# Redesigning a minibinder against an ArnR1-like protein

The target is an ArnR1-like winged helix-turn-helix domain-containing protein from the archaeon Sulfodiicoccus acidiphilus, possibly just one domain of it.

Target sequence: MALMKYRRRTRLEIVKAILSTCKEGKSKTRIMRETNLNFRLTRRWVRRLVELKALNEFQGKYYTTDIGLEMLNKINEYELVRKAYRQIEMEIYDEIGSSKKVKRKLQQKN

Its binding site is helical, with exposed aliphatic side chains flanked by polar and charged ones. A 69-residue minibinder meets it with helices 1 and 3.

Starting binder: HLSATNKFVLQVIERLKARMKRNKKASPARRARFDEVRKKLQAAALNPDSDPEELLELFDELVAILQAN

The predicted pose of the binder on its target:
Amino acid sequence: MALMKYRRRTRLEIVKAILSTCKEGKSKTRIMRETNLNFRLTRRWVRRLVELKALNEFQGKYYTTDIGLEMLNKINEYELVRKAYRQIEMEIYDEIGSSKKVKRKLQQKN
Amino acid sequence: HLSATNKFVLQVIERLKARMKRNKKASPARRARFDEVRKKLQAAALNPDSDPEELLELFDELVAILQAN
Repeated sequence: MALMKYRRRTRLEIVKAILSTCKEGKSKTRIMRETNLNFRLTRRWVRRLVELKALNEFQGKYYTTDIGLEMLNKINEYELVRKAYRQIEMEIYDEIGSSKKVKRKLQQKN
Repeated sequence: HLSATNKFVLQVIERLKARMKRNKKASPARRARFDEVRKKLQAAALNPDSDPEELLELFDELVAILQAN
């Protein structure tokens, strides 16, 4: 994998991906494929989420628990607020424009 | 009684409506699709028992329509 070409996934993105796919029971191999995580990350995060009681292991499959669903809801709410807030930021950038557009507007006669 | 999150989302929806209204390049089909998703999102945000996952999916779809060419 060419690390310089890809943005590193955040912990929240990894946790969200695993908890979402495990709403229906999944083997570790299926978790890896469906989340597009490498073997080391999949093993590490599945183990961590079991320790946190966000996943439960039963018969070789991992199931998102009620604790895991609550974590997932918090992550989804955070992302919703963040994306909504970014729209206000984009309004400001649009009003300012690019550095080329902003320079021309600032120089215009009032 | 609506949560602070849902109230904030409703405020941002109004900003996106205004941005779409100012978008003179938007086709009638794109405007109709925006209005359809906006109505769904607004109805979901007005529901105090709304699912954050549903709101997020609708919000992402609405922004994607707004940013489409």

The site runs mainly from Asn73 to Asp94 of the target, with target Lys16 and Lys23 alongside; every other residue numbered below 70 here belongs to the binder. All structures and effects come from prediction, and none has been measured. Each variant is compared with its parent, the best design up to that point.

## Gln67→Glu

Gln67, near the end of helix 3, only grazes target Gln87 and Met90. With glutamate there, computed binding goes up, and this variant becomes the parent. The contacts remain just as marginal, so they do not explain the gain.

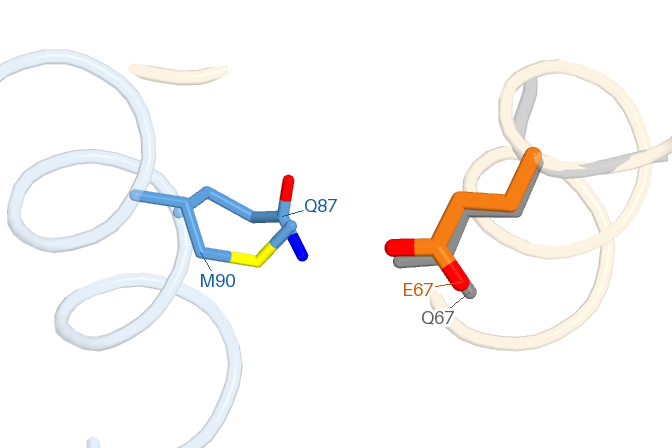
Gln67→Glu beside target Gln87 and Met90, with the old side chain gray, the new one orange and target residues blue. Here and below, any dashes link polar atoms that lie close in one sampled model; a bond that most other predictions lack is treated as absent in the text.

## Phe8→Leu + Asp51→Ser

Phe8 in helix 1 lies against target Ala84, Tyr85 and Ile88, while the loop residue Asp51 makes no lasting contact. The pair underperforms in silico. The binder adopts a different pose, with Leu8 against Leu80, Lys83, Ala84 and Gln87, and Ser51 still free. The aromatic ring may help fix the original register.

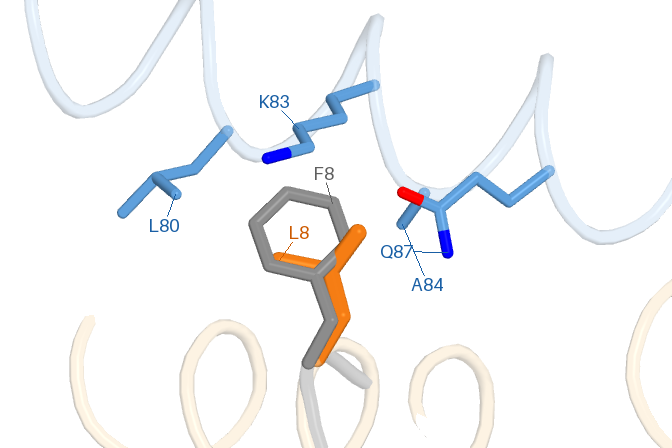
Phe8→Leu near target Leu80, Lys83, Ala84 and Gln87, with the old binder laid onto the new pose.

## Phe8→Pro + Glu67→Arg

Phe8 covers that same hydrophobic patch, and Glu67 skims target Gln87 and Met90. The result is a large predicted loss, and no reliable pose emerges. Proline removes the ring and probably distorts helix 1, though the charge reversal at 67 may contribute.

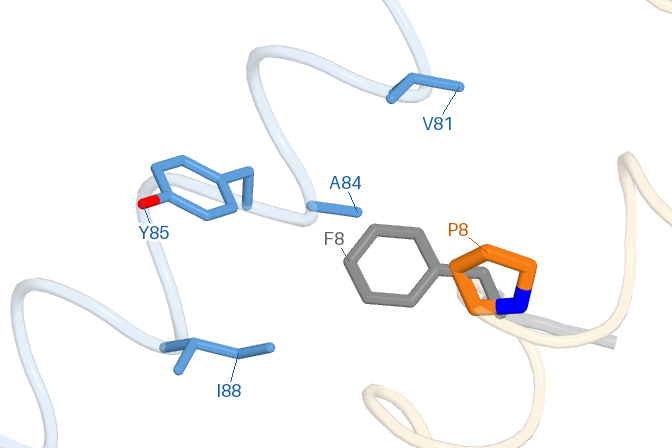
Phe8→Pro on the earlier design's pose, with target Val81, Ala84, Tyr85 and Ile88.

## Leu16→Met + Pro52→Phe

Leu16 in helix 1 rests on target Gln87; Pro52, at the start of helix 3, meets Asn73, Asn76 and Glu77. Together the changes are predicted to boost binding, and both are carried forward. Met16 keeps Gln87, and Phe52 lies against Asn76 and Glu77. Elsewhere, binder Val12 reaches Gln87 and Arg19 settles against Met90 and Glu91. Helix 1 seems to seat more closely, but either change could be responsible.

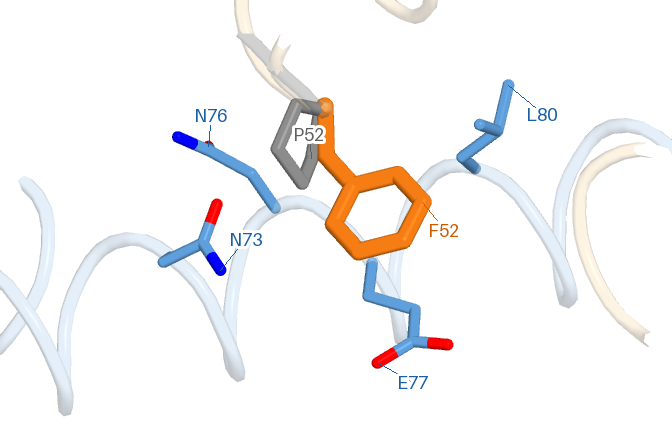
Pro52→Phe among target Asn73, Asn76, Glu77 and Leu80.

## Arg19→Glu + Phe52→Val

Arg19 in helix 1 hydrogen-bonds to target Gln87, leans on Met90 and Glu91, and forms a salt bridge with Asp94. Phe52 covers Asn76 and Glu77. Computed binding goes down sharply. Val52 keeps both neighbors, but Glu19 gives up the arginine's interactions and brings negative charge near Asp94, the likelier cause. Binder Met16 also loses Gln87.

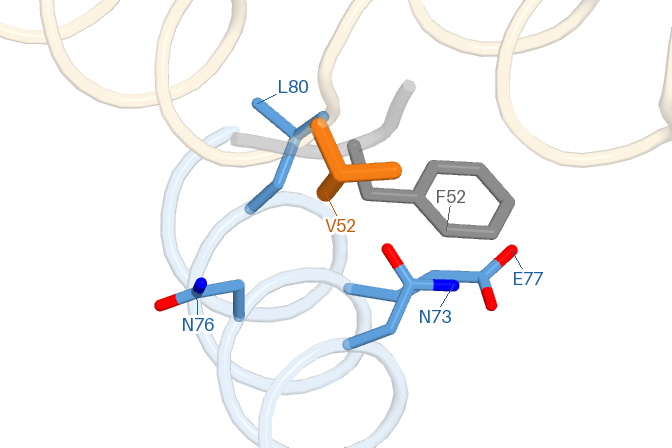
Phe52→Val with target Asn73, Asn76, Glu77 and Leu80.

## Val9→Phe + Asp60→Tyr

Val9 in helix 1 touches target Leu80, and Asp60 in helix 3 lies along Lys83 in a salt bridge. This variant underperforms badly in silico, and the model cannot place it with confidence. A ring at 9 may crowd Leu80, while tyrosine cannot supply the charge that paired with Lys83.

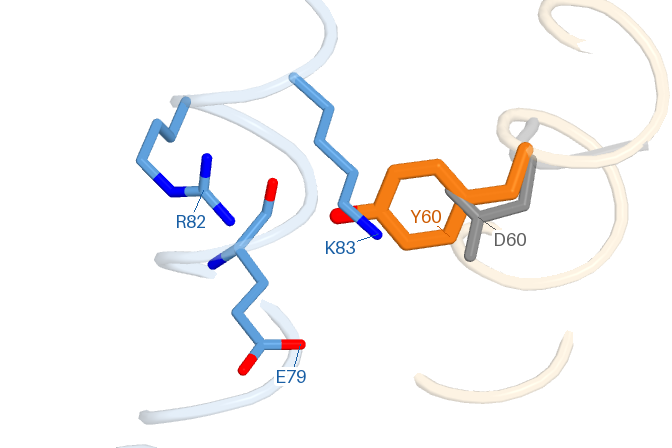
Asp60→Tyr on the earlier design's pose, near target Glu79, Arg82 and Lys83.

## Glu53→Arg + Asp60→Ser

These two helix 3 acids form salt bridges, Glu53 with target Lys23 and Asp60 with Lys83. Replacing them brings a predicted loss. Arg53 now puts positive charge near Lys23, Ser60 hardly reaches Lys83, and binder Arg19 slips off Met90. Removing both ion pairs plausibly accounts for the result, though their shares are unknown.

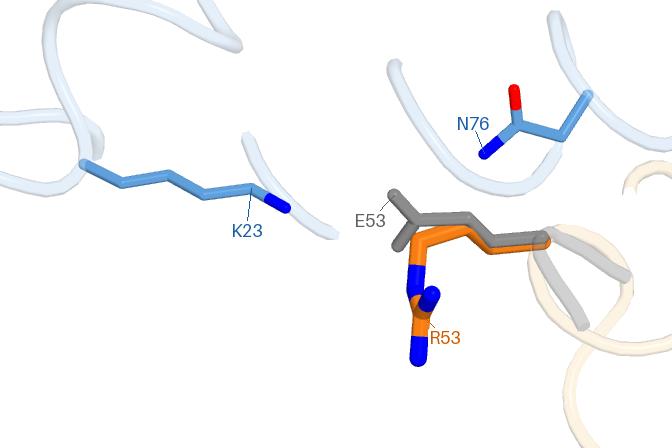
Glu53→Arg near target Lys23 and Asn76.

## Leu55→Phe

Leu55 in helix 3 sits against target Leu80. This single change is predicted to diminish binding greatly, and it leaves no dependable pose. Binder Val9, Leu56 and Phe59 also surround Leu80, so there is probably too little room for a rigid ring.

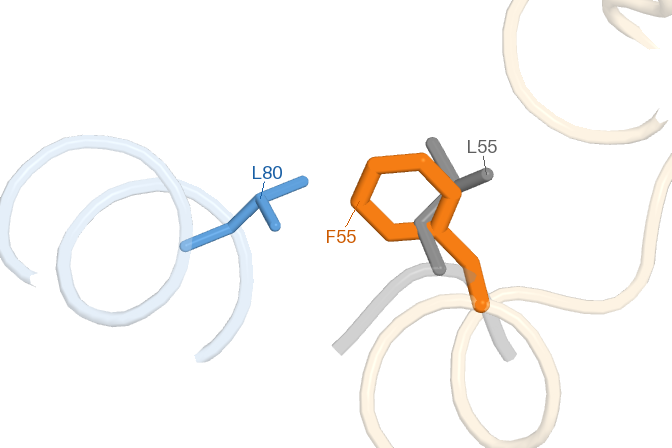
Leu55→Phe on the earlier design's pose, beside target Leu80.

## Met16→Val + Val63→Glu

Met16 and Val63 both touch target Gln87, from helices 1 and 3 respectively. Computed binding goes down steeply. Val16 keeps its contact, and Glu63 even gains salt bridges to Lys83 and Arg86 and a hydrogen bond to Gln87, while binder Glu67 loses its own bond to Gln87. The cost of desolvating glutamate, or valine's poorer helix propensity, may outweigh the new interactions.

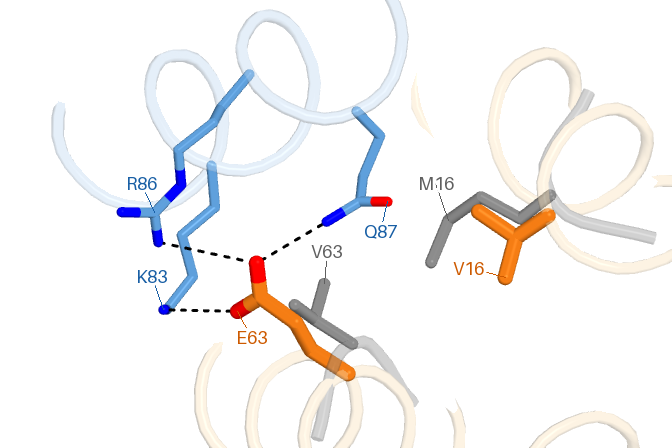
Val63→Glu and Met16→Val with target Lys83, Arg86 and Gln87.

## Arg15→Tyr + Arg19→Leu

Arg15 in helix 1 lies over target Ile88 and pairs with Glu91; one turn along, Arg19 engages Gln87, Met90, Glu91 and Asp94. The predicted loss is severe, with no trustworthy pose. Neither replacement carries a charge, which likely leaves the acidic end of the site without partners.

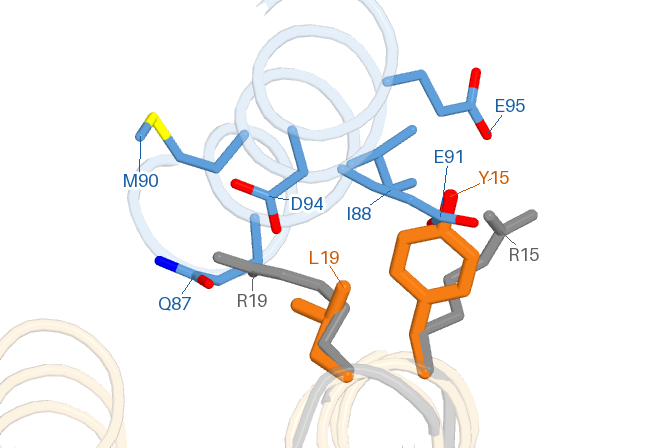
Arg19→Leu and Arg15→Tyr on the earlier design's pose, with target Gln87, Ile88, Met90, Glu91, Asp94 and Glu95.

## Phe52→Arg + Leu56→Met

Phe52 rests on target Asn76 and Glu77, and Leu56, a turn further along helix 3, on Asn76, Glu79 and Leu80. The variant underperforms by a wide margin in silico. Met56 keeps the same neighbors, whereas Arg52 leaves Asn76 and forms a salt bridge with Glu77. An exposed ion pair may be a poor trade for the ring's broad surface, although Met56 is not tested alone.

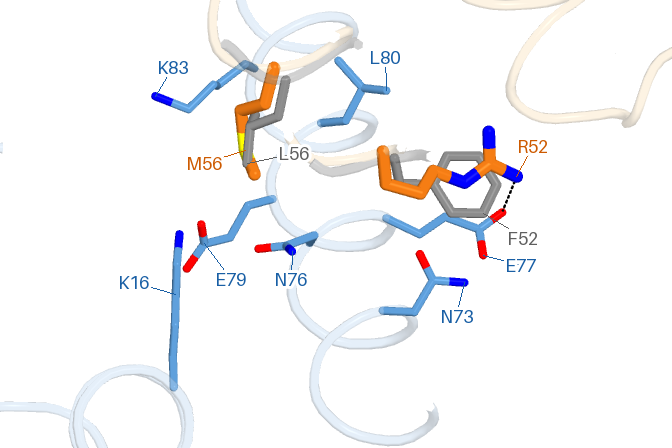
Leu56→Met and Phe52→Arg with target Lys16, Asn73, Asn76, Glu77, Glu79, Leu80 and Lys83.

## Leu56→Gly

Leu56 spans target Asn76, Glu79 and Leu80. Without its side chain, computed binding is about the same, and the parent stays. Gly56 merely brushes Leu80 and Lys83, which suggests that the leucine adds little despite its contacts.

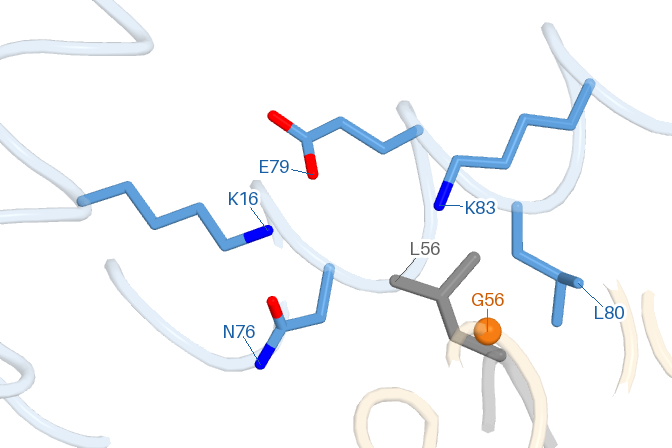
Leu56→Gly with target Lys16, Asn76, Glu79, Leu80 and Lys83.

## Leu56→Val

Here the same leucine, lying across target Asn76, Glu79 and Leu80, gives way to a shorter branched residue. The variant roughly matches the parent in silico and is not kept. Val56 touches Leu80 and Lys83, and binder Phe52 now reaches Leu80, perhaps making up for the missing bulk.

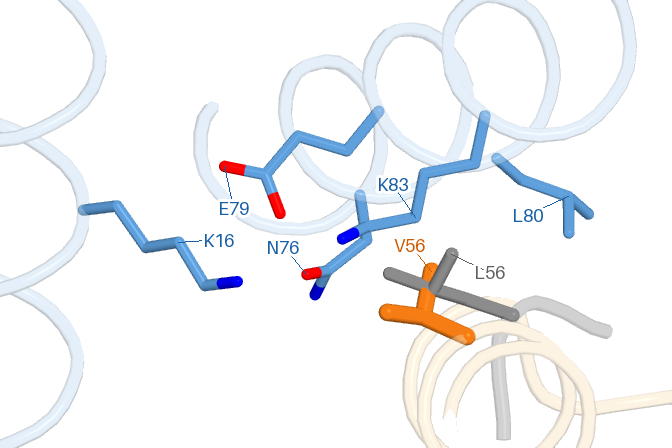
Leu56→Val with target Lys16, Asn76, Glu79, Leu80 and Lys83.

## Phe8→Trp

Phe8 fits against target Ala84, Tyr85 and Ile88. Enlarging the ring is predicted to diminish binding. Trp8 holds Ala84 and Ile88 but loses Tyr85. Taken with the leucine variant, this suggests that the patch favors phenylalanine's particular size and shape.

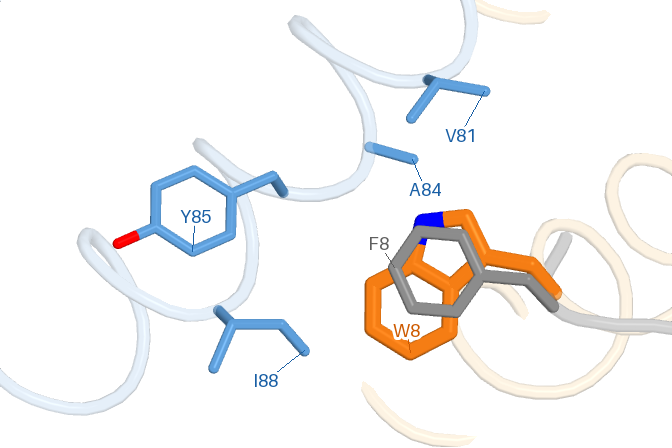
Phe8→Trp with target Val81, Ala84, Tyr85 and Ile88.

## Arg15→Lys + Asp51→Asn

Arg15 covers target Ile88 and pairs with Glu91, while Asp51 in the loop just grazes Asn73. Computed binding goes down. Lys15 preserves the Ile88 contact and the salt bridge, also lying along Glu91, and Asn51 remains marginal. Binder Arg19 loses Met90, but the contacts otherwise offer little explanation.

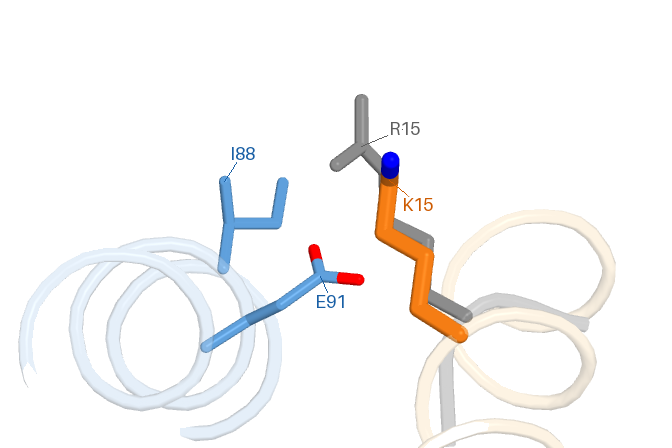
Arg15→Lys with target Ile88 and Glu91.

## Arg15→His + Val63→His

Arg15 spans target Ile88 and Glu91, and Val63 abuts Gln87. The two histidines bring a large predicted loss. His15 touches and hydrogen-bonds to Glu91, but lacks the salt bridge and the Ile88 contact. His63 bonds to Gln87, and binder Glu67 again loses its bond there. Histidine may be too short and weakly charged at 15, too bulky at 63, or both.

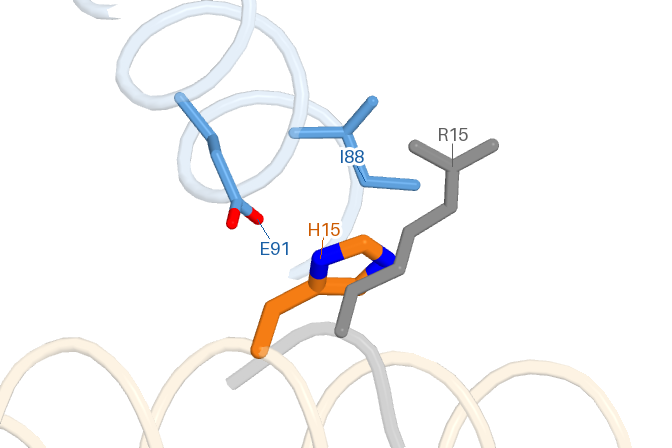
Arg15→His with target Ile88 and Glu91.

## Ile13→Thr + Val63→Thr

Ile13 in helix 1 has no persistent target contact, and Val63 sits against Gln87. This variant outperforms the parent in silico, and both changes are kept. Thr13 stays clear of the target and Thr63 only skims Gln87. Further away, binder Phe52 gains a backbone hydrogen bond to Asn73 and a contact with Leu80. The benefit may come from a subtle shift of the helices, and cannot be assigned to either threonine.

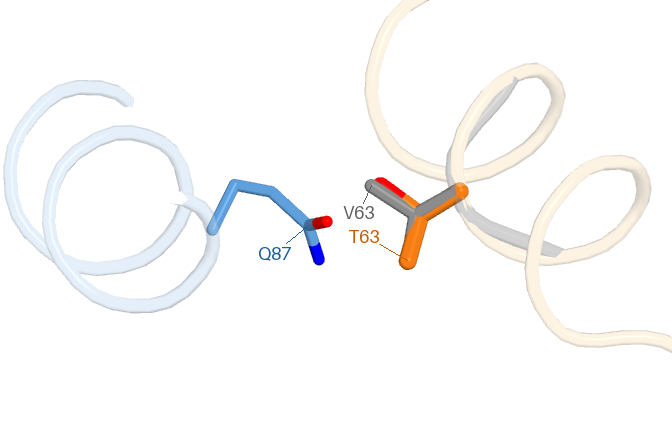
Val63→Thr beside target Gln87.

## The resulting design

The best design carries Ile13→Thr + Leu16→Met + Pro52→Phe + Val63→Thr + Gln67→Glu. It far outperforms the starting binder in silico, and its interface is predicted with confidence.

Final binder: HLSATNKFVLQVTERMKARMKRNKKASPARRARFDEVRKKLQAAALNPDSDFEELLELFDELTAILEAN

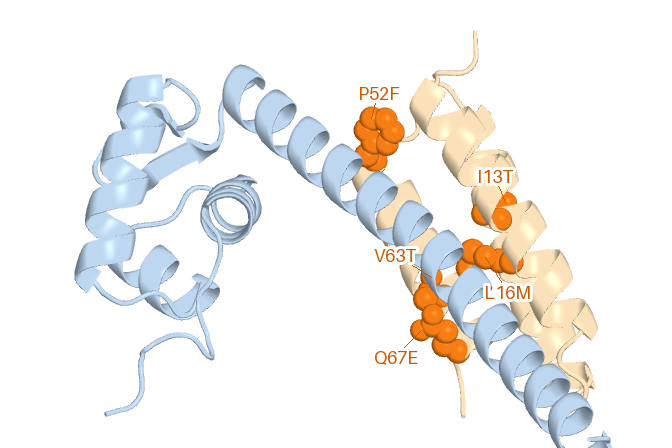
The whole final complex, with the target pale blue, the binder pale orange and side chains that differ from the start as orange spheres.

## What this target wants from a binder

The predictions favor a closely fitted hydrophobic center over target Leu80, Ala84 and Ile88, supplied by binder Phe8, Val9, Val12, Leu55 and Phe59. Phenylalanine is preferred at 8 and leucine at 55; larger rings at either position give predicted losses. Binder Val12 and Phe59, like Thr5 against target Glu77 and Val81, are never varied, so their roles rest on the model alone. Position 56 tolerates smaller residues.

Around this center, the favored designs match the target's charges: binder Arg15 and Arg19 face Glu91 and Asp94, while Glu53 and Asp60 face target Lys23 and Lys83. They also place binder Phe52 over target Asn76 and Glu77, and gather Met16, a small uncharged residue at 63 and Glu67 around target Gln87. Most of these preferences come from paired changes, so they are less certain individually.

The predictions argue against crowding target Leu80, putting proline in the middle of helix 1, and removing or reversing the paired charges. Nor do they reward salt bridges for their own sake: the variants that add them at binder positions 52 and 63 both show large predicted losses.